The binder covered a surface of a DUF3783 domain-containing protein from Eubacteriales made up of a helix near the target's C terminus, a second helix, and the strand and loops between them. Exposed hydrophobic side chains lay there among acidic and basic ones. The starting design was a 67-residue minibinder with three helices.

Target sequence: MKETVLLYNFNDKDRLMKIRQALLPLGFRVKTVGREDYGKPLGTLAGVKGMEELTEADHSGDGLCSDFDDEMAVLAGLTSSQVDSFIRTLRKKGVGRIDYKAVLTSVNKDWDSVHLYHEIKKEHEAMTAADRENVSD

Starting binder sequence: NKEKELLEKLRKLIKKLKKAKKEGSKKSKKKIREVYKEMRKLFKEMREAGIDPLDYFDIFSSQIMQQ

Modelled complex:
């Protein structure tokens, strides 16, 4: 599969252009994901071989939350060094941190975007809350 | 070299965290709290070395999120 970066809710056109320009030399396919595609499997959106035609995903949340507004990036088909290049290049170009990031895996390729987002956010918020615990003491 | 060392420590702590959460025992809650304490210390070390741990946490967590 082609190395792919899925981008969600990058509504600031200047920020999106800056990200696309920063990633261009790395040779990744950059694809924006619209809300109409949130129900499709992540593997389908990323171009995983054998998933090109799938329209329904595994979704453990039963669609109770069908939407989200936060920026998210999903990295598919990248090696560990390419993931590092993604992070370093955005930092070098002065792109502000993308708060929710994930890699596509053999497990989550079958999930939809909403399911992945909630799993990432849950872990991220637990970590950031734990990181701030020291301040209250 | 320092950066590689710190990122490897982060991966190990995230694995330890996921293992503790998977166990789901009465003791796992205490283990989880202790891992978060270690994580806070590591985050401080990473920031002092010029590394933003939040650039990597979600990526590493998603790589280990197979259960």
């Amino acid at each position: 599969m082609k190395e792919t970066v899925l981008l969600y809710n990058f509504n600031d056109k200047d920020r999106l252009m800056k990200i696309r320009q920063a990633l261009l030399p790395l040779g990744f396919r950059v694809k924006t994901v619209g809300r109409e595609d949130y129900g499709k499997p992540l593997g389908t959106l990323a171009g995983v071989k054998g998933m090109e035609e799938l329209t329904e995903a595994d979704h453990s949340g039963d669609g109770l939350c069908s939407d989200f507004d936060d920026e998210m990036a999903v990295l598919a088909g990248l090696t560990s060094s390419q993931v590092d290049s993604f992070i370093r290049t955005l930092r070098k170009k002065g792109v502000g941190r993308i708060d929710y990031k994930a890699v596509l895996t053999s497990v989550n390729k079958d999930w939809d975007s909403v399911h992945l987002y909630h799993e990432i956010k849950k872990e991220h918020e637990a970590m950031t809350a734990a990181d701030r615990e020291n301040v209250s003491d | 070299n320092k950066e590689k060392e710190l990122l490897e420590k982060l991966r190990k702590l995230i694995k330890k965290l996921k293992k503790a959460k998977k166990e789901g025992s009465k003791k796992s809650k205490k283990k989880i709290r202790e891992v978060y304490k270690e994580m806070r210390k590591l985050f401080k070390e990473m920031r002092e070395a010029g590394i933003d741990p939040l650039d990597y946490f979600d990526i590493f967590s998603s790589q280990i999120m197979q259960q």

Every structure and outcome described here came from computational prediction, and none was measured. Each design was made from the best one so far, called the parent, and compared with it. Below, residues numbered up to 67 belong to the binder, and all higher numbers belong to the target.

At the start, the binder's second helix lay against target M127, A130 and D131. Its third helix reached from V83 and I87, across the strand at K101 to V103, to H124 and M127. The first helix contributed salt bridges with R88 and E123.

## Design 1: F43W

F43W ranked worse than the starting design. In the second helix, F43 had rested against target M127 and D131, and tryptophan touched the same pair. The larger ring therefore found no new partner, while binder L54 lost its contact with T128. The extra bulk may have disturbed the neighbouring packing. Phenylalanine was retained.

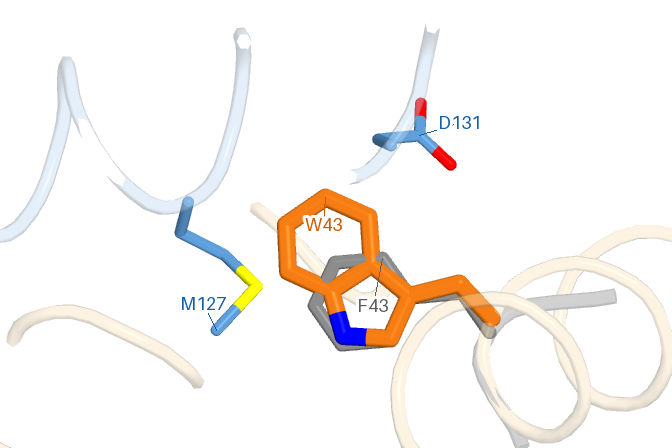
F43W beside target M127 and D131, with the old side chain in gray, the new one in orange and target residues in blue. Here and below, any dashes link polar atoms that lie close in one sampled model; a bond that most other predictions lack is treated as absent in the text.

## Design 2: L54Y

Predicted binding was improved by L54Y. Near the start of the third helix, leucine had packed against target R97 and T128. Tyrosine kept both contacts, extended to H124 and M127, and formed a hydrogen bond with D131, while its backbone bonded to K101. Binder Y36 also gained contact with A126, although D55 no longer packed against R97.

Tyrosine combines a broad ring with a hydroxyl group, which plausibly suited a site where nonpolar surface ended at an aspartate. This design became the parent.

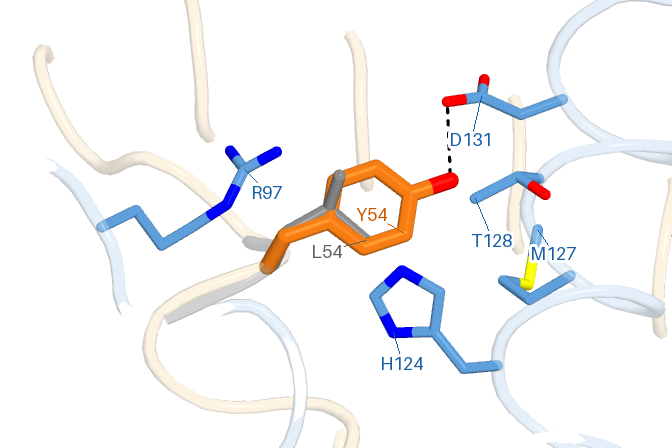
L54Y with target R97, H124, M127, T128 and D131.

## Design 3: R40A+F57R+D58H+S61A

R40A+F57R+D58H+S61A came out far behind the parent in the prediction. In the second helix, R40 had lain against target A130 and D131 and donated a hydrogen bond to the A130 backbone, whereas alanine only grazed D131. In the third helix, arginine at 57 formed a salt bridge with E123 but gave up the phenylalanine's packing on E123 and M127. H58 hydrogen-bonded to E123 and H124 but lacked the aspartate's contact with K101. Position 61 hardly met the target in either form.

The new polar contacts apparently did not make up for the lost packing, though no single substitution could be blamed. None was kept.

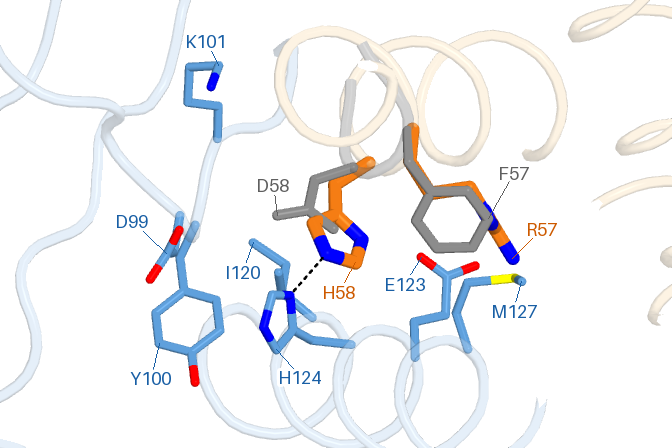
D58H and F57R with target D99, Y100, K101, I120, E123, H124 and M127.

## Design 4: Y36D+F43Y+D55P+F57L

Y36D+F43Y+D55P+F57L also ranked far lower than the parent. Y36 had covered target A126, M127 and A130, but the short aspartate scarcely reached A130. Y43 exchanged packing on M127 for a hydrogen bond to its backbone and contacts with A130 and D131. P55 still touched I87 but could not keep the salt bridge with R91, and L57 held M127 while losing E123.

The reduced aromatic cover around M127 was one possible cause. Another was proline, which lacks a backbone amide hydrogen and can strain a helix. The parent stayed in place.

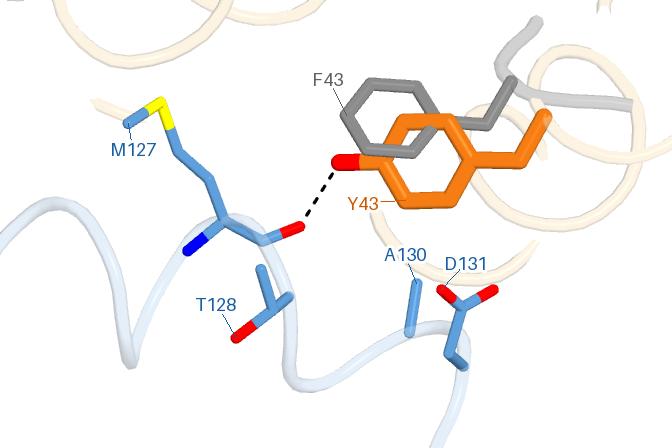
F43Y with target M127, T128, A130 and D131.

## Design 5: Q63M

Q63M left predicted binding essentially unchanged. Glutamine, at the end of the third helix, had packed against target V103, and methionine did the same. A more hydrophobic side chain might seem a better match for valine, but it brought no additional contact, and glutamine was kept.

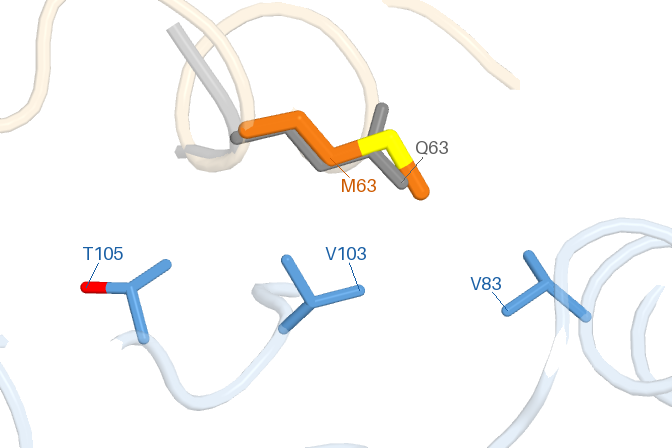
Q63M with target V83, V103 and T105.

## Design 6: K18M

K18M ranked higher than the parent. This first-helix lysine had formed a salt bridge with target E123 in the starting design, but in the parent it only brushed that residue. Methionine made no consistent target contact, so the position's own contacts did not explain the gain.

The new contacts appeared elsewhere: binder D58 hydrogen-bonded to the K101 backbone, M65 packed against E123, and the Q66 backbone bonded to T105. Methionine may have acted indirectly, by altering how the binder's helices sat together. It joined Y54 in the new parent.

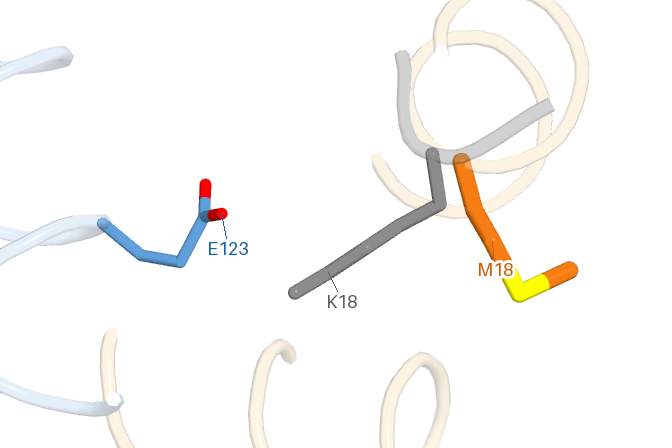
K18M with target E123.

## Design 7: R40K+Y54F+F57I+I59G

Predicted binding was greatly reduced by R40K+Y54F+F57I+I59G. K40 stayed near target D131 and reached E133 and V135, but lost the arginine's hold on A130 and its salt bridge with E133. F54 preserved the ring contacts but had no hydroxyl to bond with D131. I57 touched only M127, where phenylalanine had also met E123 and H124.

I59 had packed against V83, I87 and K101, and glycine left only faint contact with the strand. Removing that side chain probably exposed a hydrophobic patch and may have loosened the third helix, but its share of the loss was not isolated. The set was discarded.

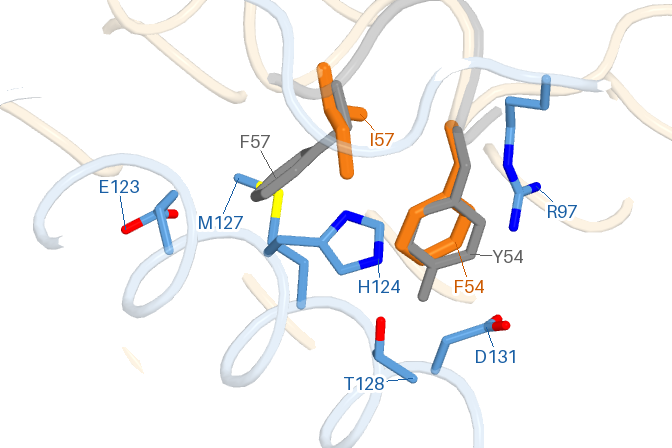
Y54F and F57I with target R97, E123, H124, M127, T128 and D131.

## Design 8: Y54R+D58F+I59L+S62N

Y54R+D58F+I59L+S62N ranked far worse, and the prediction could not place the binder reliably. All four positions lay in the third helix. In the parent, Y54 had bonded to target D131, D58 to H124 and the K101 backbone, and S62 to the V103 backbone, while I59 covered V83 and I87.

The new side chains' contacts could not be interpreted. Changing shape or charge at so many closely fitted positions may have disrupted the whole binding face. The parent was retained.

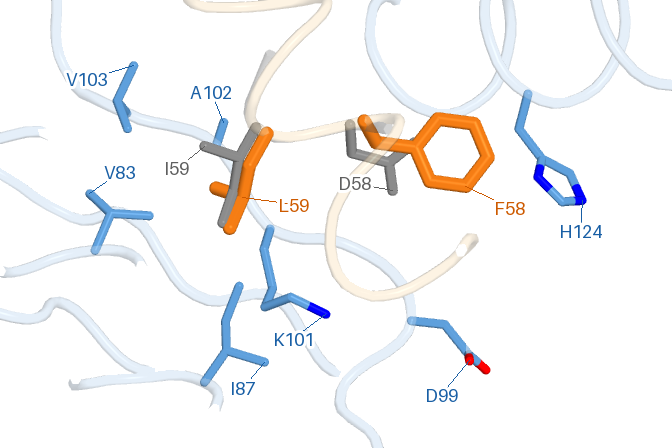
I59L and D58F with target V83, I87, D99, K101, A102, V103 and H124.

## Design 9: Y36L+F43N+R47N+Q66H

The combination Y36L+F43N+R47N+Q66H was expected to hurt binding severely. L36 kept only target A130 of the tyrosine's three partners, N43 lost M127, and N47 gave up the salt bridge with D131. In the binder's tail, H66 preserved the glutamine's contacts with T105, N108 and W111 and added some packing.

The lost contacts were thus concentrated on the second helix, suggesting that its grip around M127 and D131 mattered. These substitutions were not carried forward.

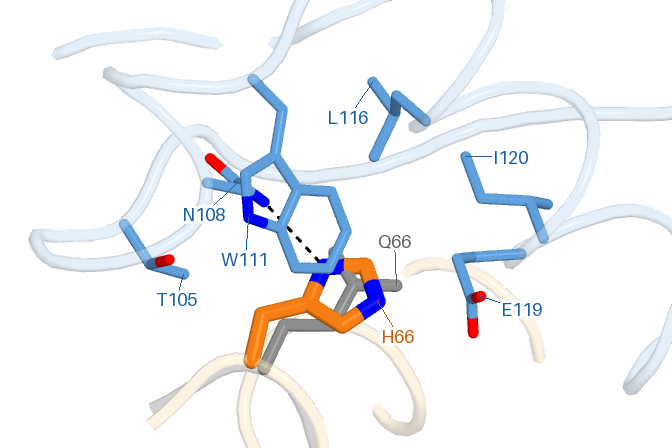
Q66H with target T105, N108, W111, L116, E119 and I120.

## Design 10: R47Q

On its own, R47Q came out behind in the prediction. Arginine had formed a salt bridge with target D131, whereas the shorter, neutral glutamine made no lasting contact. Asparagine had lost the same interaction in the previous design, so both length and positive charge probably served this position. R47 was kept.

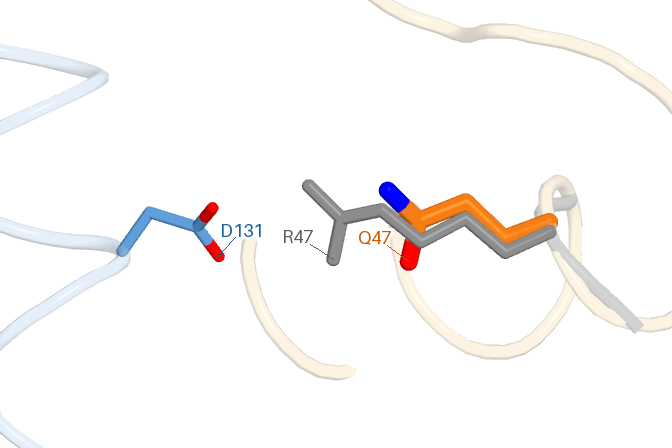
R47Q with target D131.

## Design 11: M39K

M39K reduced predicted binding. Methionine, in the second helix, had packed against target M127. Lysine maintained that contact and added a hydrogen bond to the M127 backbone and a salt bridge with D131.

Nearby, however, binder R40 lost its bond to the A130 backbone and its packing on D131, and Y36 lost A126. A charge at 39 may have been costly to bury or may have displaced these neighbours. The new salt bridge did not yield a better design, and methionine remained.

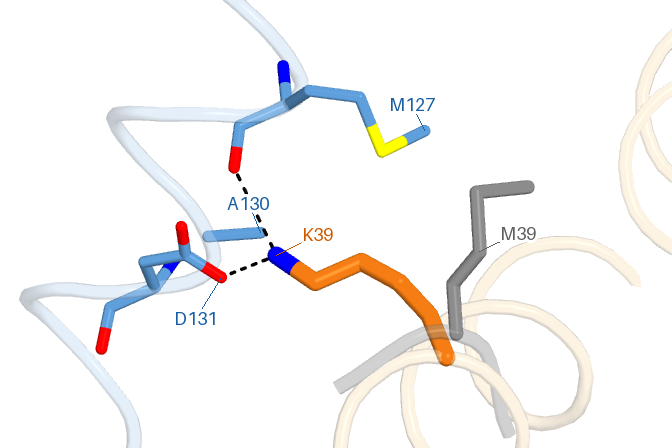
M39K with target M127, A130 and D131.

## Design 12: R33N+Y36F+M39E+F43W

R33N+Y36F+M39E+F43W ranked lower than the parent. Position 33 gave up only a marginal contact with target E133, and F36 kept M127 and A130 but lost A126. E39 still packed against M127 but brought a negative charge close to D131, while W43 touched both of these residues.

R40 lost the same two contacts as with M39K, consistent with either charge at 39 unsettling this region. Yet F43W had already ranked worse alone, so the glutamate was not necessarily responsible. The parent was unchanged.

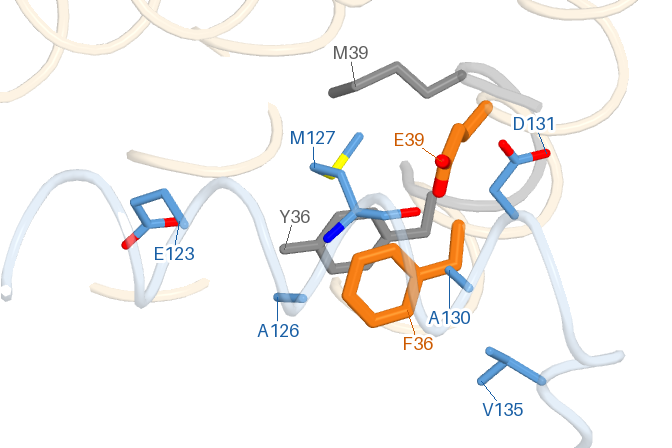
Y36F and M39E with target E123, A126, M127, A130, D131 and V135.

## Design 13: Y56F

With Y56F, the design ranked about level with the parent. Both rings packed against target I87 from the third helix. The tyrosine's hydrogen bond to D84, seen in the starting design, was absent from this parent, so removing the hydroxyl presumably cost little. Tyrosine was retained.

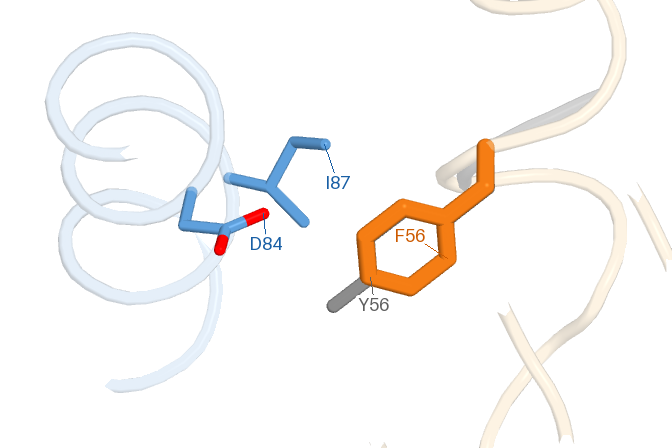
Y56F with target D84 and I87.

## Design 14: E3R+I14A+K31I+Q66G

E3R+I14A+K31I+Q66G came out ahead in the prediction. In the first helix, E3 had formed a salt bridge with target R88 while lying near the like-charged D84. Arginine reversed the arrangement, pairing with D84 and packing against R88 despite their shared charge. Positions 14 and 31 had no persistent target contact before or after. G66 gave up the hydrogen bonds to T105 and N108 and only skimmed V107 and W111.

Elsewhere, binder M18 and K21 gained packing on E123, and D55 formed a salt bridge with K101 as Y54 and D58 lost their contacts with it. This mixture of gains and losses did not identify a responsible substitution. All four passed into the new parent.

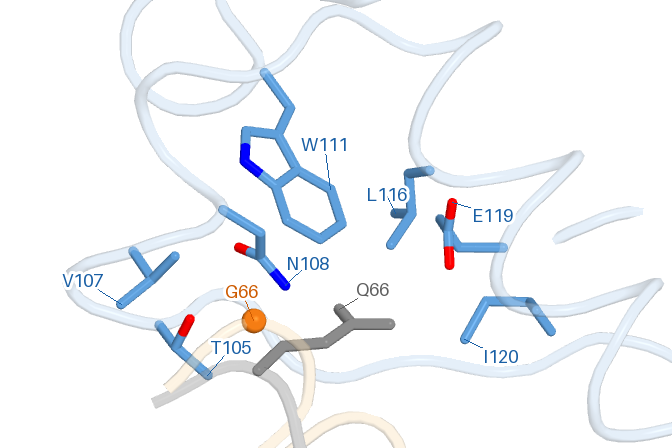
Q66G with target T105, V107, N108, W111, L116, E119 and I120.

## Design 15: F57E

Predicted binding fell sharply with F57E. Phenylalanine had packed against target E123 and M127, while glutamate retained only M127. Binder K21, Y36 and R40 also lost packing on the same target helix.

A carboxylate was probably a poor replacement for a ring between a methionine and an acidic residue. Arginine, leucine and isoleucine at 57 had each appeared in much lower-ranking combinations, consistent with a preference for the aromatic ring, although only this design tested the position alone. F57 was kept.

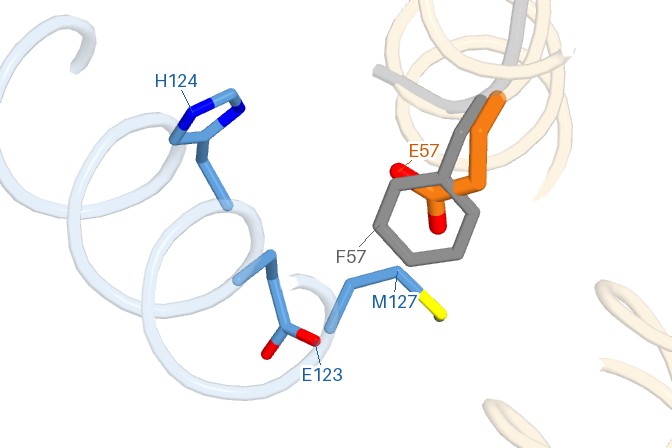
F57E with target E123, H124 and M127.

## Design 16: Q63R

Q63R made no appreciable difference to predicted binding. Arginine packed against target V103, as glutamine and methionine had, and its charge found no partner. The contact seemed to need little more than the aliphatic stretch that all three share. Glutamine remained.

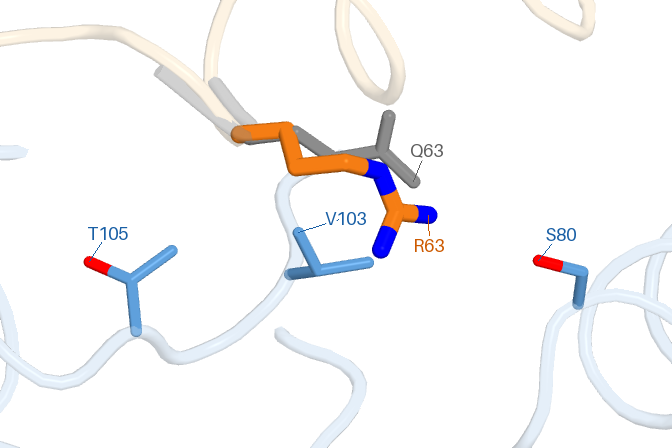
Q63R with target S80, V103 and T105.

## The final design and the target's preferences

The best design overall was design 14, which carried E3R+I14A+K18M+K31I+L54Y+Q66G relative to the start. It ranked far better than the starting design, and its interface was predicted with confidence.

Final binder sequence: NKRKELLEKLRKLAKKLMKAKKEGSKKSKKIIREVYKEMRKLFKEMREAGIDPYDYFDIFSSQIMGQ

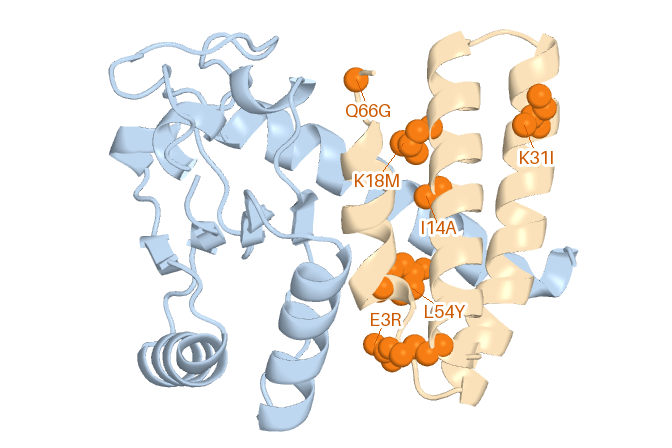
The whole final complex, with the target in pale blue, the binder in pale orange and the side chains that differ from the start as orange spheres.

The predictions favored a hydrophobic, largely aromatic cluster around target M127, formed by binder Y36, M39, F43, Y54 and F57. Single substitutions supported tyrosine over leucine at 54, phenylalanine at 43 and 57, and methionine at 39. At the cluster's edge, D131 was best served in these designs by the Y54 hydroxyl and the long, positive side chain of R47. Methionine at 18 was also favored, perhaps indirectly.

The remaining modelled interface rested on R40 against A130, an acidic D55 near R91 and K101, D58 bonded to H124, a hydrophobic I59 against V83 and the strand, and a small, polar S62 bonded to the V103 backbone. These positions were changed only in groups, so their individual requirements remained uncertain, as did the value of the final substitutions at 3, 14, 31 and 66. Position 56 accepted either tyrosine or phenylalanine, and 63 accepted each long side chain tried.

The predictions argued against charge at 39 or 57, extra bulk at 43, loss of the R47 salt bridge, and wholesale changes to the third helix. Above all, they favored preserving the packing around M127 and adding polar contacts only where that packing stayed intact.